Side-chain substitutions in a minibinder against a mycobacterial sigma subunit

The target is an RNA polymerase sigma subunit from Mycobacteriaceae, or possibly one domain of it. The binding site is mostly helical, with aromatic and aliphatic side chains interspersed among charged ones.

Target sequence: MASTVTADLQSLLHRIAQRDSDALLRFYDRTSDRVFGVIGNLVADADEREAVMERIYLRVWDEAAGYDAAHGSPGAWLISLAHELAVGHARREPVGAARRARDVIELHGDNASLETLPAIQRKCVELTYYRGMTVGEASEHLGMTSDATSGALSEAMGTLAPAGELRSVG

Starting minibinder, 67 residues: MPLEIDYRLMLLAGYSAEDDWNDPRAEEIAAIPEYQRQIRRGRRRLAALFASPDPDEAFRERLRRRR

Here is the predicted structure of the unmutated complex.
Amino acid sequence: MASTVTADLQSLLHRIAQRDSDALLRFYDRTSDRVFGVIGNLVADADEREAVMERIYLRVWDEAAGYDAAHGSPGAWLISLAHELAVGHARREPVGAARRARDVIELHGDNASLETLPAIQRKCVELTYYRGMTVGEASEHLGMTSDATSGALSEAMGTLAPAGELRSVG
Amino acid sequence: MPLEIDYRLMLLAGYSAEDDWNDPRAEEIAAIPEYQRQIRRGRRRLAALFASPDPDEAFRERLRRRR
């Protein structure tokens, strides 16, 4: 199931684990646009976005040796790490953390699109994408199976994405 | 179709569609001048850490600054 992009990123992570600094900069160049988009949805302040961005790649340098295909593809590993760090940054102010995540959604999204989702699908998106829970954590929070949570997220993607812009199954 | 950055949709798909790392939406995001400046600054900061005599220590020290 590995793609050409997945194989290239795996090779770069292996080189990073061997302390190849050029590999980290190449990894940054291959991934930074997507990672930036992920944290931009969670961190509205420009200076804070740059700080989180830096912290993500510092963690890649530190943790690349621990990457294992059992954690999923390098892309999934990186996006999960980026999500964790961006949400952790927002959670440093616990009183306002959920509120800031909602404010970021309003800044970057078509709010009508999210509001068109059935309530359970919207909650799944909020807990995973905007609050940084894993599928397992969101499932436990909602009292649902992991399959049900994944299905709700898949249905949400089909609703939120125009035809042909995401790899959704219609 | 909204003109906003569509990373919400890409992230949702990303947990299930990793093969799309060359998604055209990433190129649109990179074209935004403010975001491109932030990305370039981040790259420079990382490259500067490799100018350190001990990059591993510089990286760890940088991570620990935010206690």
């Amino acid at each position: 199931m590995a793609s050409t992009v997945t194989a290239d990123l795996q090779s770069l992570l292996h080189r990073i684990a061997q302390r190849d600094s050029d590999a980290l900069l190449r990894f940054y160049d291959r991934t930074s646009d997507r990672v930036f988009g992920v944290i931009g949805n969670l961190v509205a302040d420009a200076d804070e976005r740059e700080a989180v961005m830096e912290r993500i790649y510092l963690r890649v340098w530190d943790e690349a040796a621990g990457y294992d295909a059992a954690h999923g593809s390098p892309g999934a590993w990186l996006i999960s790490l980026a999500h964790e760090l961006a949400v952790g940054h927002a959670r440093r102010e616990p009183v306002g953390a959920a509120r800031r995540a909602r404010d970021v959604i309003e800044l970057h999204g078509d709010n009508a699109s999210l509001e068109t989702l059935p309530a359970i699908q919207r909650k799944c998106v909020e807990l995973t994408y905007y609050r940084g829970m894993t599928v397992g954590e969101a499932s436990e929070h909602l009292g649902m199976t992991s399959d049900a949570t994944s299905g709700a997220l898949s249905e949400a993607m089909g609703t939120l994405a125009p035809a042909g812009e995401l790899r959704s199954v219609g | 179709m909204p003109l906003e950055i569509d990373y919400r949709l890409m992230l949702l798909a990303g947990y299930s569609a990793e093969d799309d790392w060359n998604d055209p939406r990433a190129e649109e995001i990179a074209a935004i001048p403010e975001y491109q400046r932030q990305i370039r600054r981040g790259r420079r900061r990382l490259a500067a850490l490799f100018a350190s005599p001990d990059p591993d220590e510089a990286f760890r020290e940088r991570l620990r600054r935010r206690r």

All structures and effects described here are model predictions, untested by experiment.

At the start, the binder's fourth and fifth helices supply most of the interface. Binder I39, L46 and F59 cover a hydrophobic surface that includes target Y28, F36, L58 and W61, while binder R41, R43 and R62 form salt bridges with target E50, D29 and E54, respectively. In the second helix, binder W21 rests against target T31, R34 and I79, among others. Each step makes a substitution in the incumbent, the best design so far, and is judged against it.

1. F50Y, in the binder's fourth helix, is predicted to be tolerated, with no real gain. Phenylalanine lies against target S21, L24, L25 and W61, whereas tyrosine keeps only S21. The binder shifts, and its R45 trades target E50 for E54. The added hydroxyl may suit this largely nonpolar patch poorly, yet the lost packing carries no evident cost. The incumbent keeps F50.

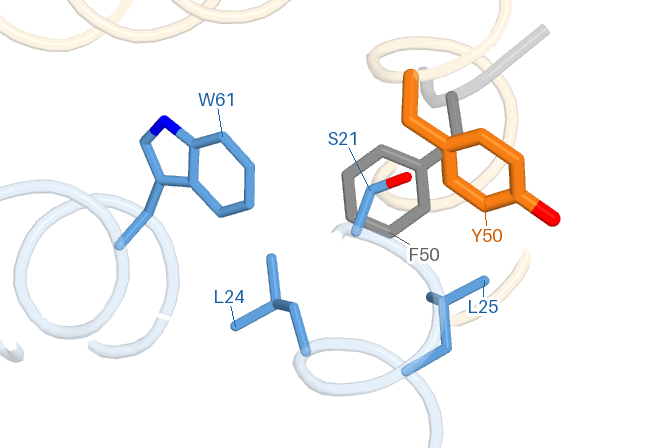
F50Y, with the old side chain in gray, the new one in orange, and target S21, L24, L25 and W61 in blue. Dashes in these pictures mark polar contacts in a single prediction; a bond that most other predictions lack is treated as absent in the text.

2. R8W, in the first helix, leaves predicted affinity about the same. Arginine only grazes target Y129. In an altered pose, tryptophan lies against target L153, S154 and M157, and binder L9 reaches target H83. An indole is a reasonable partner for leucine and methionine, but the extra contact brings no advantage, and the substitution is set aside.

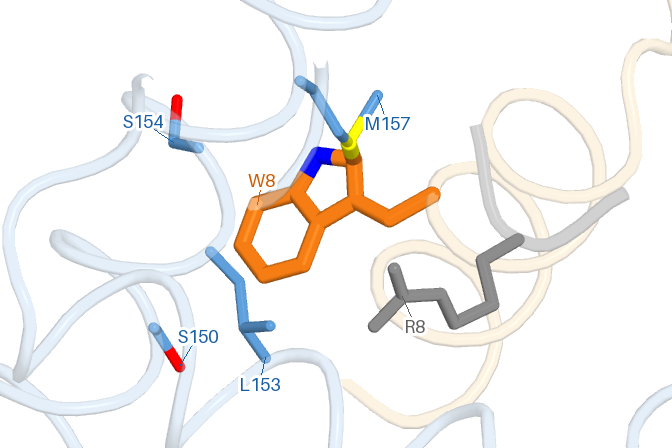
R8W, with the old binder laid onto the new pose, beside target S150, L153, S154 and M157.

3. With Y15S, in the loop after the first helix, the design is about as likely to bind, by the model. Tyrosine brushes target I79, and serine has no lasting partner. As the binder moves, its Y7 meets target Y129, its L9 meets target A76, and its Q38 hydrogen-bonds to target E50. The ring may contribute little, or these contacts may offset its loss. The incumbent stands.

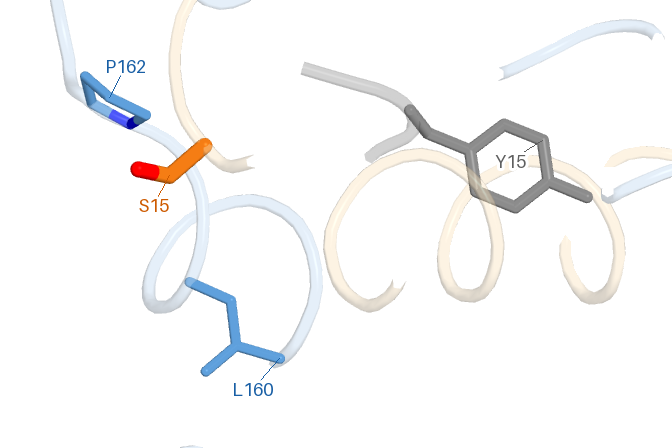
Y15S, with the two binders overlaid and target L160 and P162 drawn.

4. E4H, in the binder's N-terminal loop, is predicted to be neutral. The pose changes, but neither glutamate nor histidine holds a steady contact with the target, which probably explains why removing the negative charge matters so little. E4 stays.

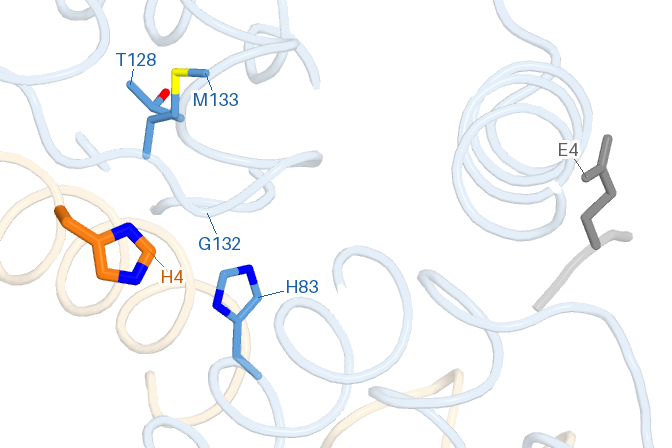
E4H in overlay, shown with target H83, T128, G132 and M133.

5. R66E, near the end of the fifth helix, makes no appreciable difference to predicted affinity. Arginine has only glancing contact with target A51 and R55. After a shift in pose, glutamate sits close to target E54, another negative charge. Such a pairing normally repels, though solvent may soften the effect at a helix end. The substitution is not kept.

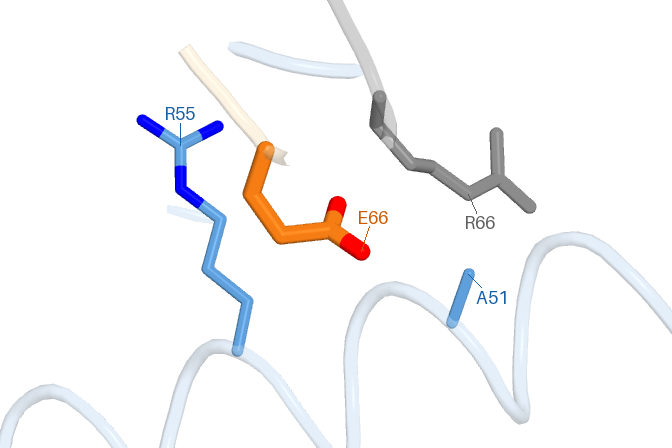
R66E beside target A51 and R55.

6. I5L, in the N-terminal loop, is predicted to be tolerated but no better. Isoleucine has no consistent partner, while leucine reaches target M157 as the binder repositions. Moving the side-chain branch gives a chemically compatible contact, apparently too modest to matter. The incumbent retains I5.

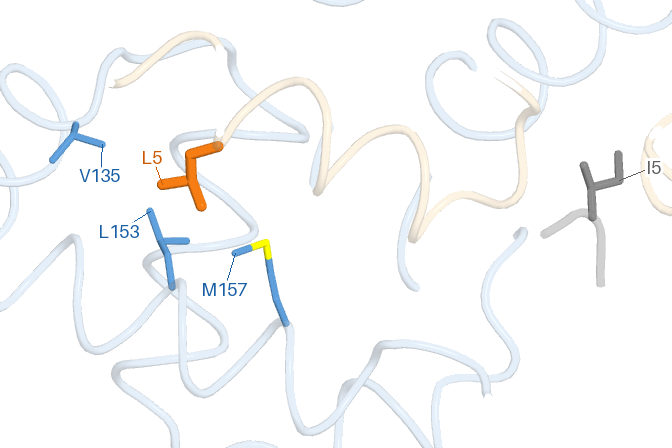
I5L, with the binders superimposed, alongside target V135, L153 and M157.

7. L49E, in the fourth helix, leaves the design neither more nor less likely to bind, by the model. Leucine skims target L58, and glutamate instead lies near the like-charged target E54. In the adjusted pose, binder F50 picks up target L58 and binder R43 loses its packing against target L25. Position 49 seems peripheral enough to absorb a poor charge match. L49 remains.

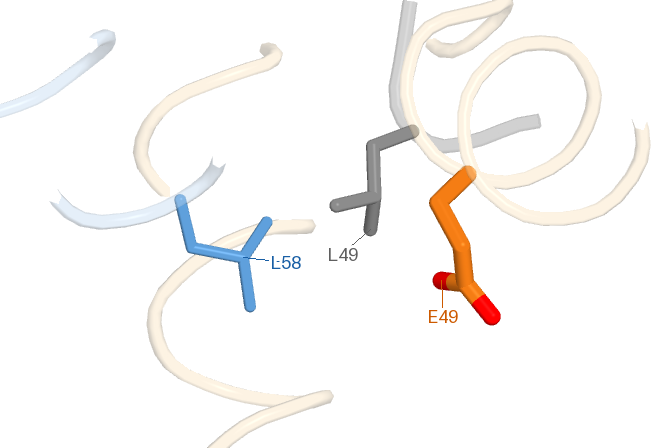
L49E next to target L58.

8. Predicted affinity is essentially unchanged by R45A, also in the fourth helix. Alanine gives up arginine's salt bridge to target E50 and makes no stable contact of its own. The binder resettles, with its I29 against target F36 and its Q38 hydrogen-bonded to target E50. That glutamate also pairs with binder R41, so it may have partners to spare. The starting design is still the incumbent.

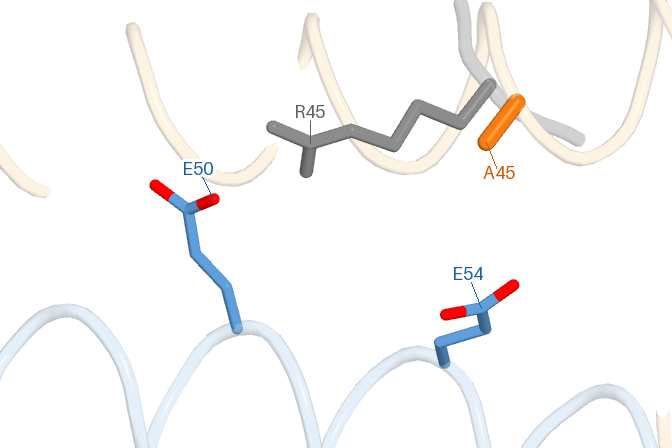
R45A with target E50 and E54.

9. R66Y, in the fifth helix, is predicted to be advantageous. Where arginine merely brushes target A51 and R55, tyrosine lies along target E54, R55 and L58 and hydrogen-bonds to E54. The pose shifts: binder R45 gains a salt bridge to target E54, while binder W21 and A30 lose target G75 and D33, respectively. The likely benefit is that tyrosine can both cover the nonpolar parts of these side chains and donate a hydrogen bond, a combination the glutamate of step 5 lacks. This variant becomes the incumbent.

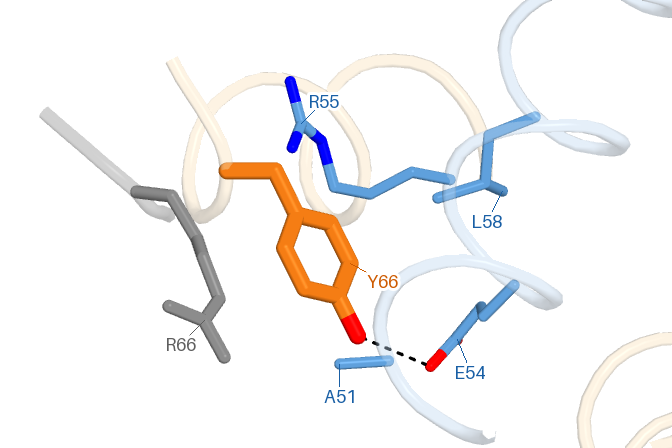
R66Y, with the old binder laid onto the new pose, among target A51, E54, R55 and L58.

10. With Q38N, in the fourth helix, predicted affinity is lower. In the incumbent, glutamine contacts target F36 and E50 and hydrogen-bonds to both E50 and the backbone of target A46. Asparagine keeps only the F36 contact. It has the same amide but is one methylene shorter, so it probably cannot reach those polar partners. Binder W21 regains target G75 without making up the loss, and Q38 is retained.

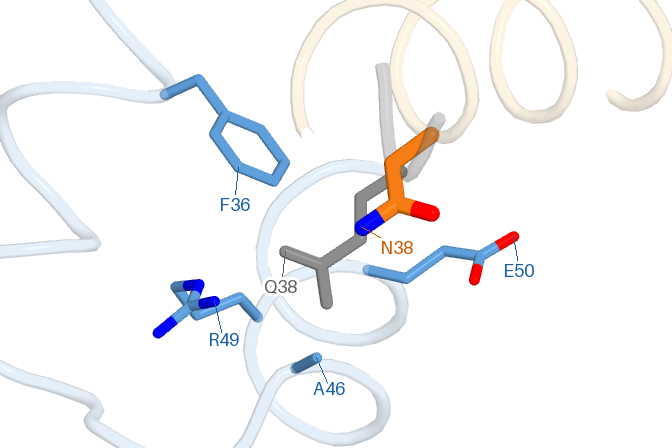
Q38N with target F36, A46, R49 and E50.

11. Y7F, in the first helix, is predicted to be neutral. Tyrosine has a faint contact with target M157, and phenylalanine has none that persists. The binder moves, returning its W21 to target G75. The hydroxyl appears to do little here, and the incumbent is unchanged.

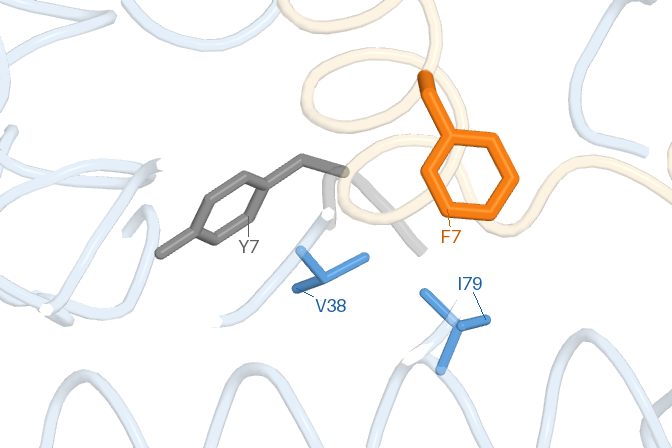
Y7F in overlay, with target V38 and I79 drawn.

12. F50I, in the fourth helix, gives about the same predicted affinity. Isoleucine keeps target S21 and L25 but loses the ring's contacts with target L24 and W61. In the new pose, binder W21 meets target G75, binder A30 meets target D33, and binder E34 pairs with target R49, while the bridge from binder R45 to target E54 breaks. As in step 1, the full phenylalanine packing looks dispensable. The substitution is not carried forward.

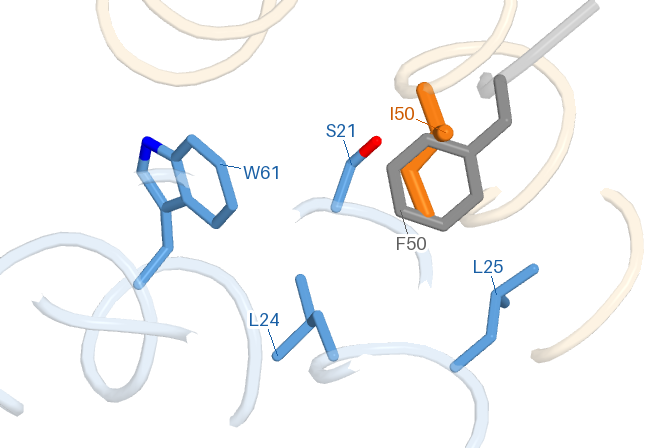
F50I beside target S21, L24, L25 and W61.

13. Y7V, in the first helix, is predicted to be tolerated, without benefit. Valine, like tyrosine, only just reaches target M157, and elsewhere binder I39 loses contact with target D33. Even the ring seems unnecessary at position 7 in this incumbent, which keeps Y7.

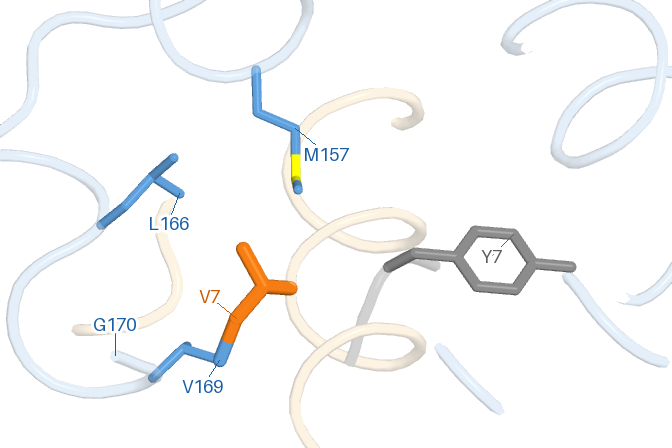
Y7V, with the binders superimposed, alongside target M157, L166, V169 and G170.

14. After L12F, in the same helix, the design is about equally likely to bind, by the model. Leucine and phenylalanine both rest against target Y129, although the pose differs. The larger ring finds no additional partner, suggesting that an aliphatic side chain suffices. L12 stays.

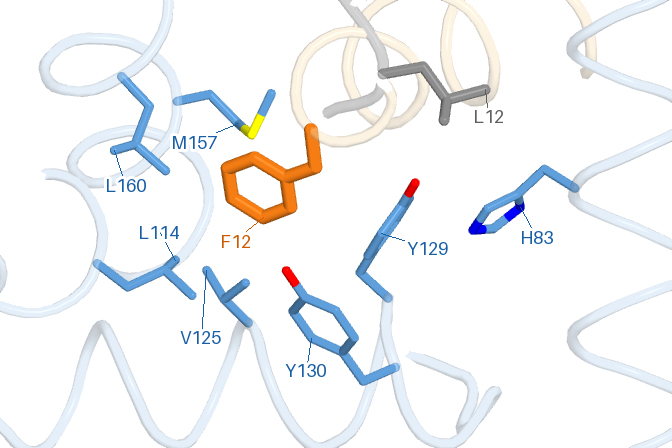
L12F with surrounding target residues, including H83, Y129, Y130 and M157.

15. With F50A, in the fourth helix, predicted affinity is higher. Of phenylalanine's contacts with target S21, L24, L25 and W61, alanine retains only L25. The binder shifts so that its F59 reaches target S21, while its R43 loses packing against target D29. Since tyrosine and isoleucine also shed contacts but bring no gain, small size may be what counts, perhaps by letting the fifth helix settle against the target. F50A joins R66Y in the incumbent.

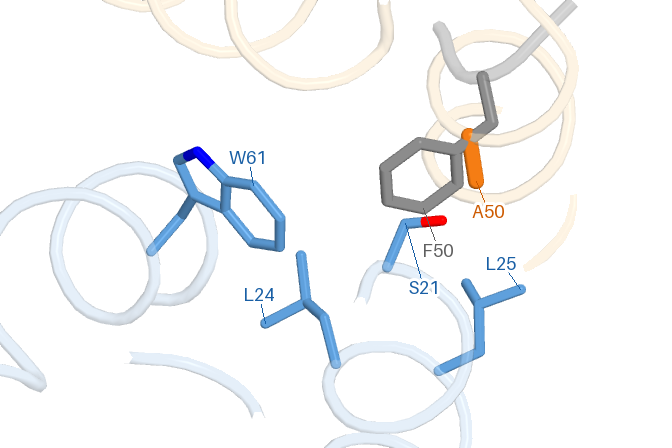
F50A beside target S21, L24, L25 and W61.

16. D20V, in the second helix, makes the design more likely to bind, by the model. The aspartate residue has a backbone hydrogen bond with target R34, whereas valine nestles against target V38 and I79. The pose changes too: binder Y7 gains target G37 and V38, and binder R8 gains target L42, while binder W21 loses target V5 and binder Q38 loses its hydrogen bond to target E50. A nonpolar side chain plausibly suits this aliphatic patch better than a carboxylate, which is costly to strip of water. The new first-helix contacts may also help. D20V is carried forward.

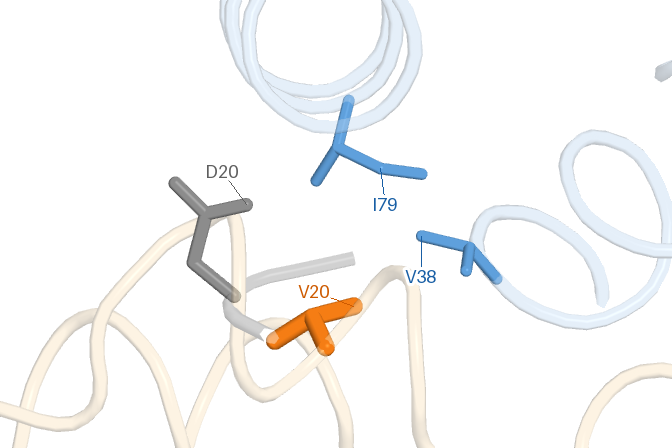
D20V, with the old binder laid onto the new pose, next to target V38 and I79.

17. Y7F, made in the first helix of this new incumbent, leaves predicted affinity about level. Both rings lie against target G37 and V38, and binder A50 touches target L25 in the variant. Position 7 now has firmer contacts than in step 11, but they seem to depend on the ring and not its hydroxyl. Y7 is kept.

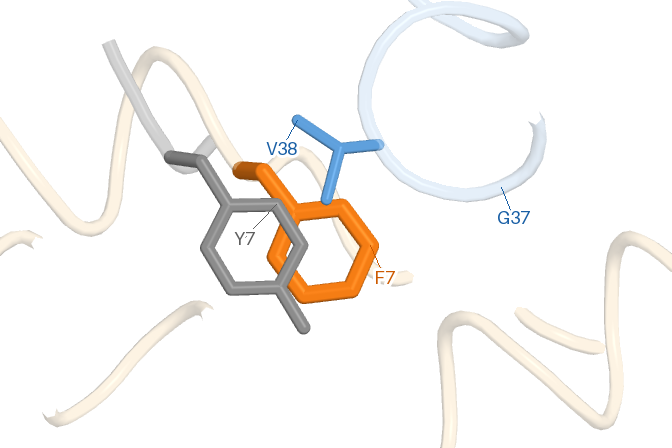
Y7F beside target G37 and V38.

The best design overall is the incumbent from step 16, carrying D20V, F50A and R66Y. Its predicted affinity is far higher than that of the start, and its interface is modelled with confidence.

Final sequence: MPLEIDYRLMLLAGYSAEDVWNDPRAEEIAAIPEYQRQIRRGRRRLAALAASPDPDEAFRERLRRYR

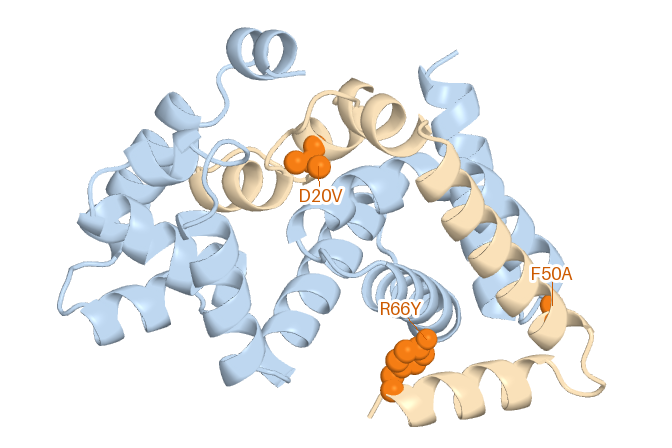
The whole final complex, with the target in pale blue, the binder in pale orange, and side chains that differ from the start as orange spheres.

Against this target, the predictions favor a broad hydrophobic interface supported by matched charges. Binder Y35, I39, L46 and F59 together cover target F36, Y28, Y57, L58 and W61, and binder W21 sits among target L9, T31, R34 and I79. Binder R41, R43 and R62 pair with target E50, D29 and E54, and binder D56 with target R19. These binder positions are never varied, so their importance is inferred from contacts alone.

Among the varied binder positions, the predictions favor a compact nonpolar side chain at 20, facing target V38 and I79, and a small one at 50. They favor tyrosine at 66, for packing and a hydrogen bond to target E54, and the reach of glutamine at 38. Shortening that glutamine to asparagine is best avoided, as is restoring aspartate at 20 or bulk at 50. Acidic side chains near target E54 and larger rings in the binder's first helix offer no predicted gain, even where a ring adds contacts.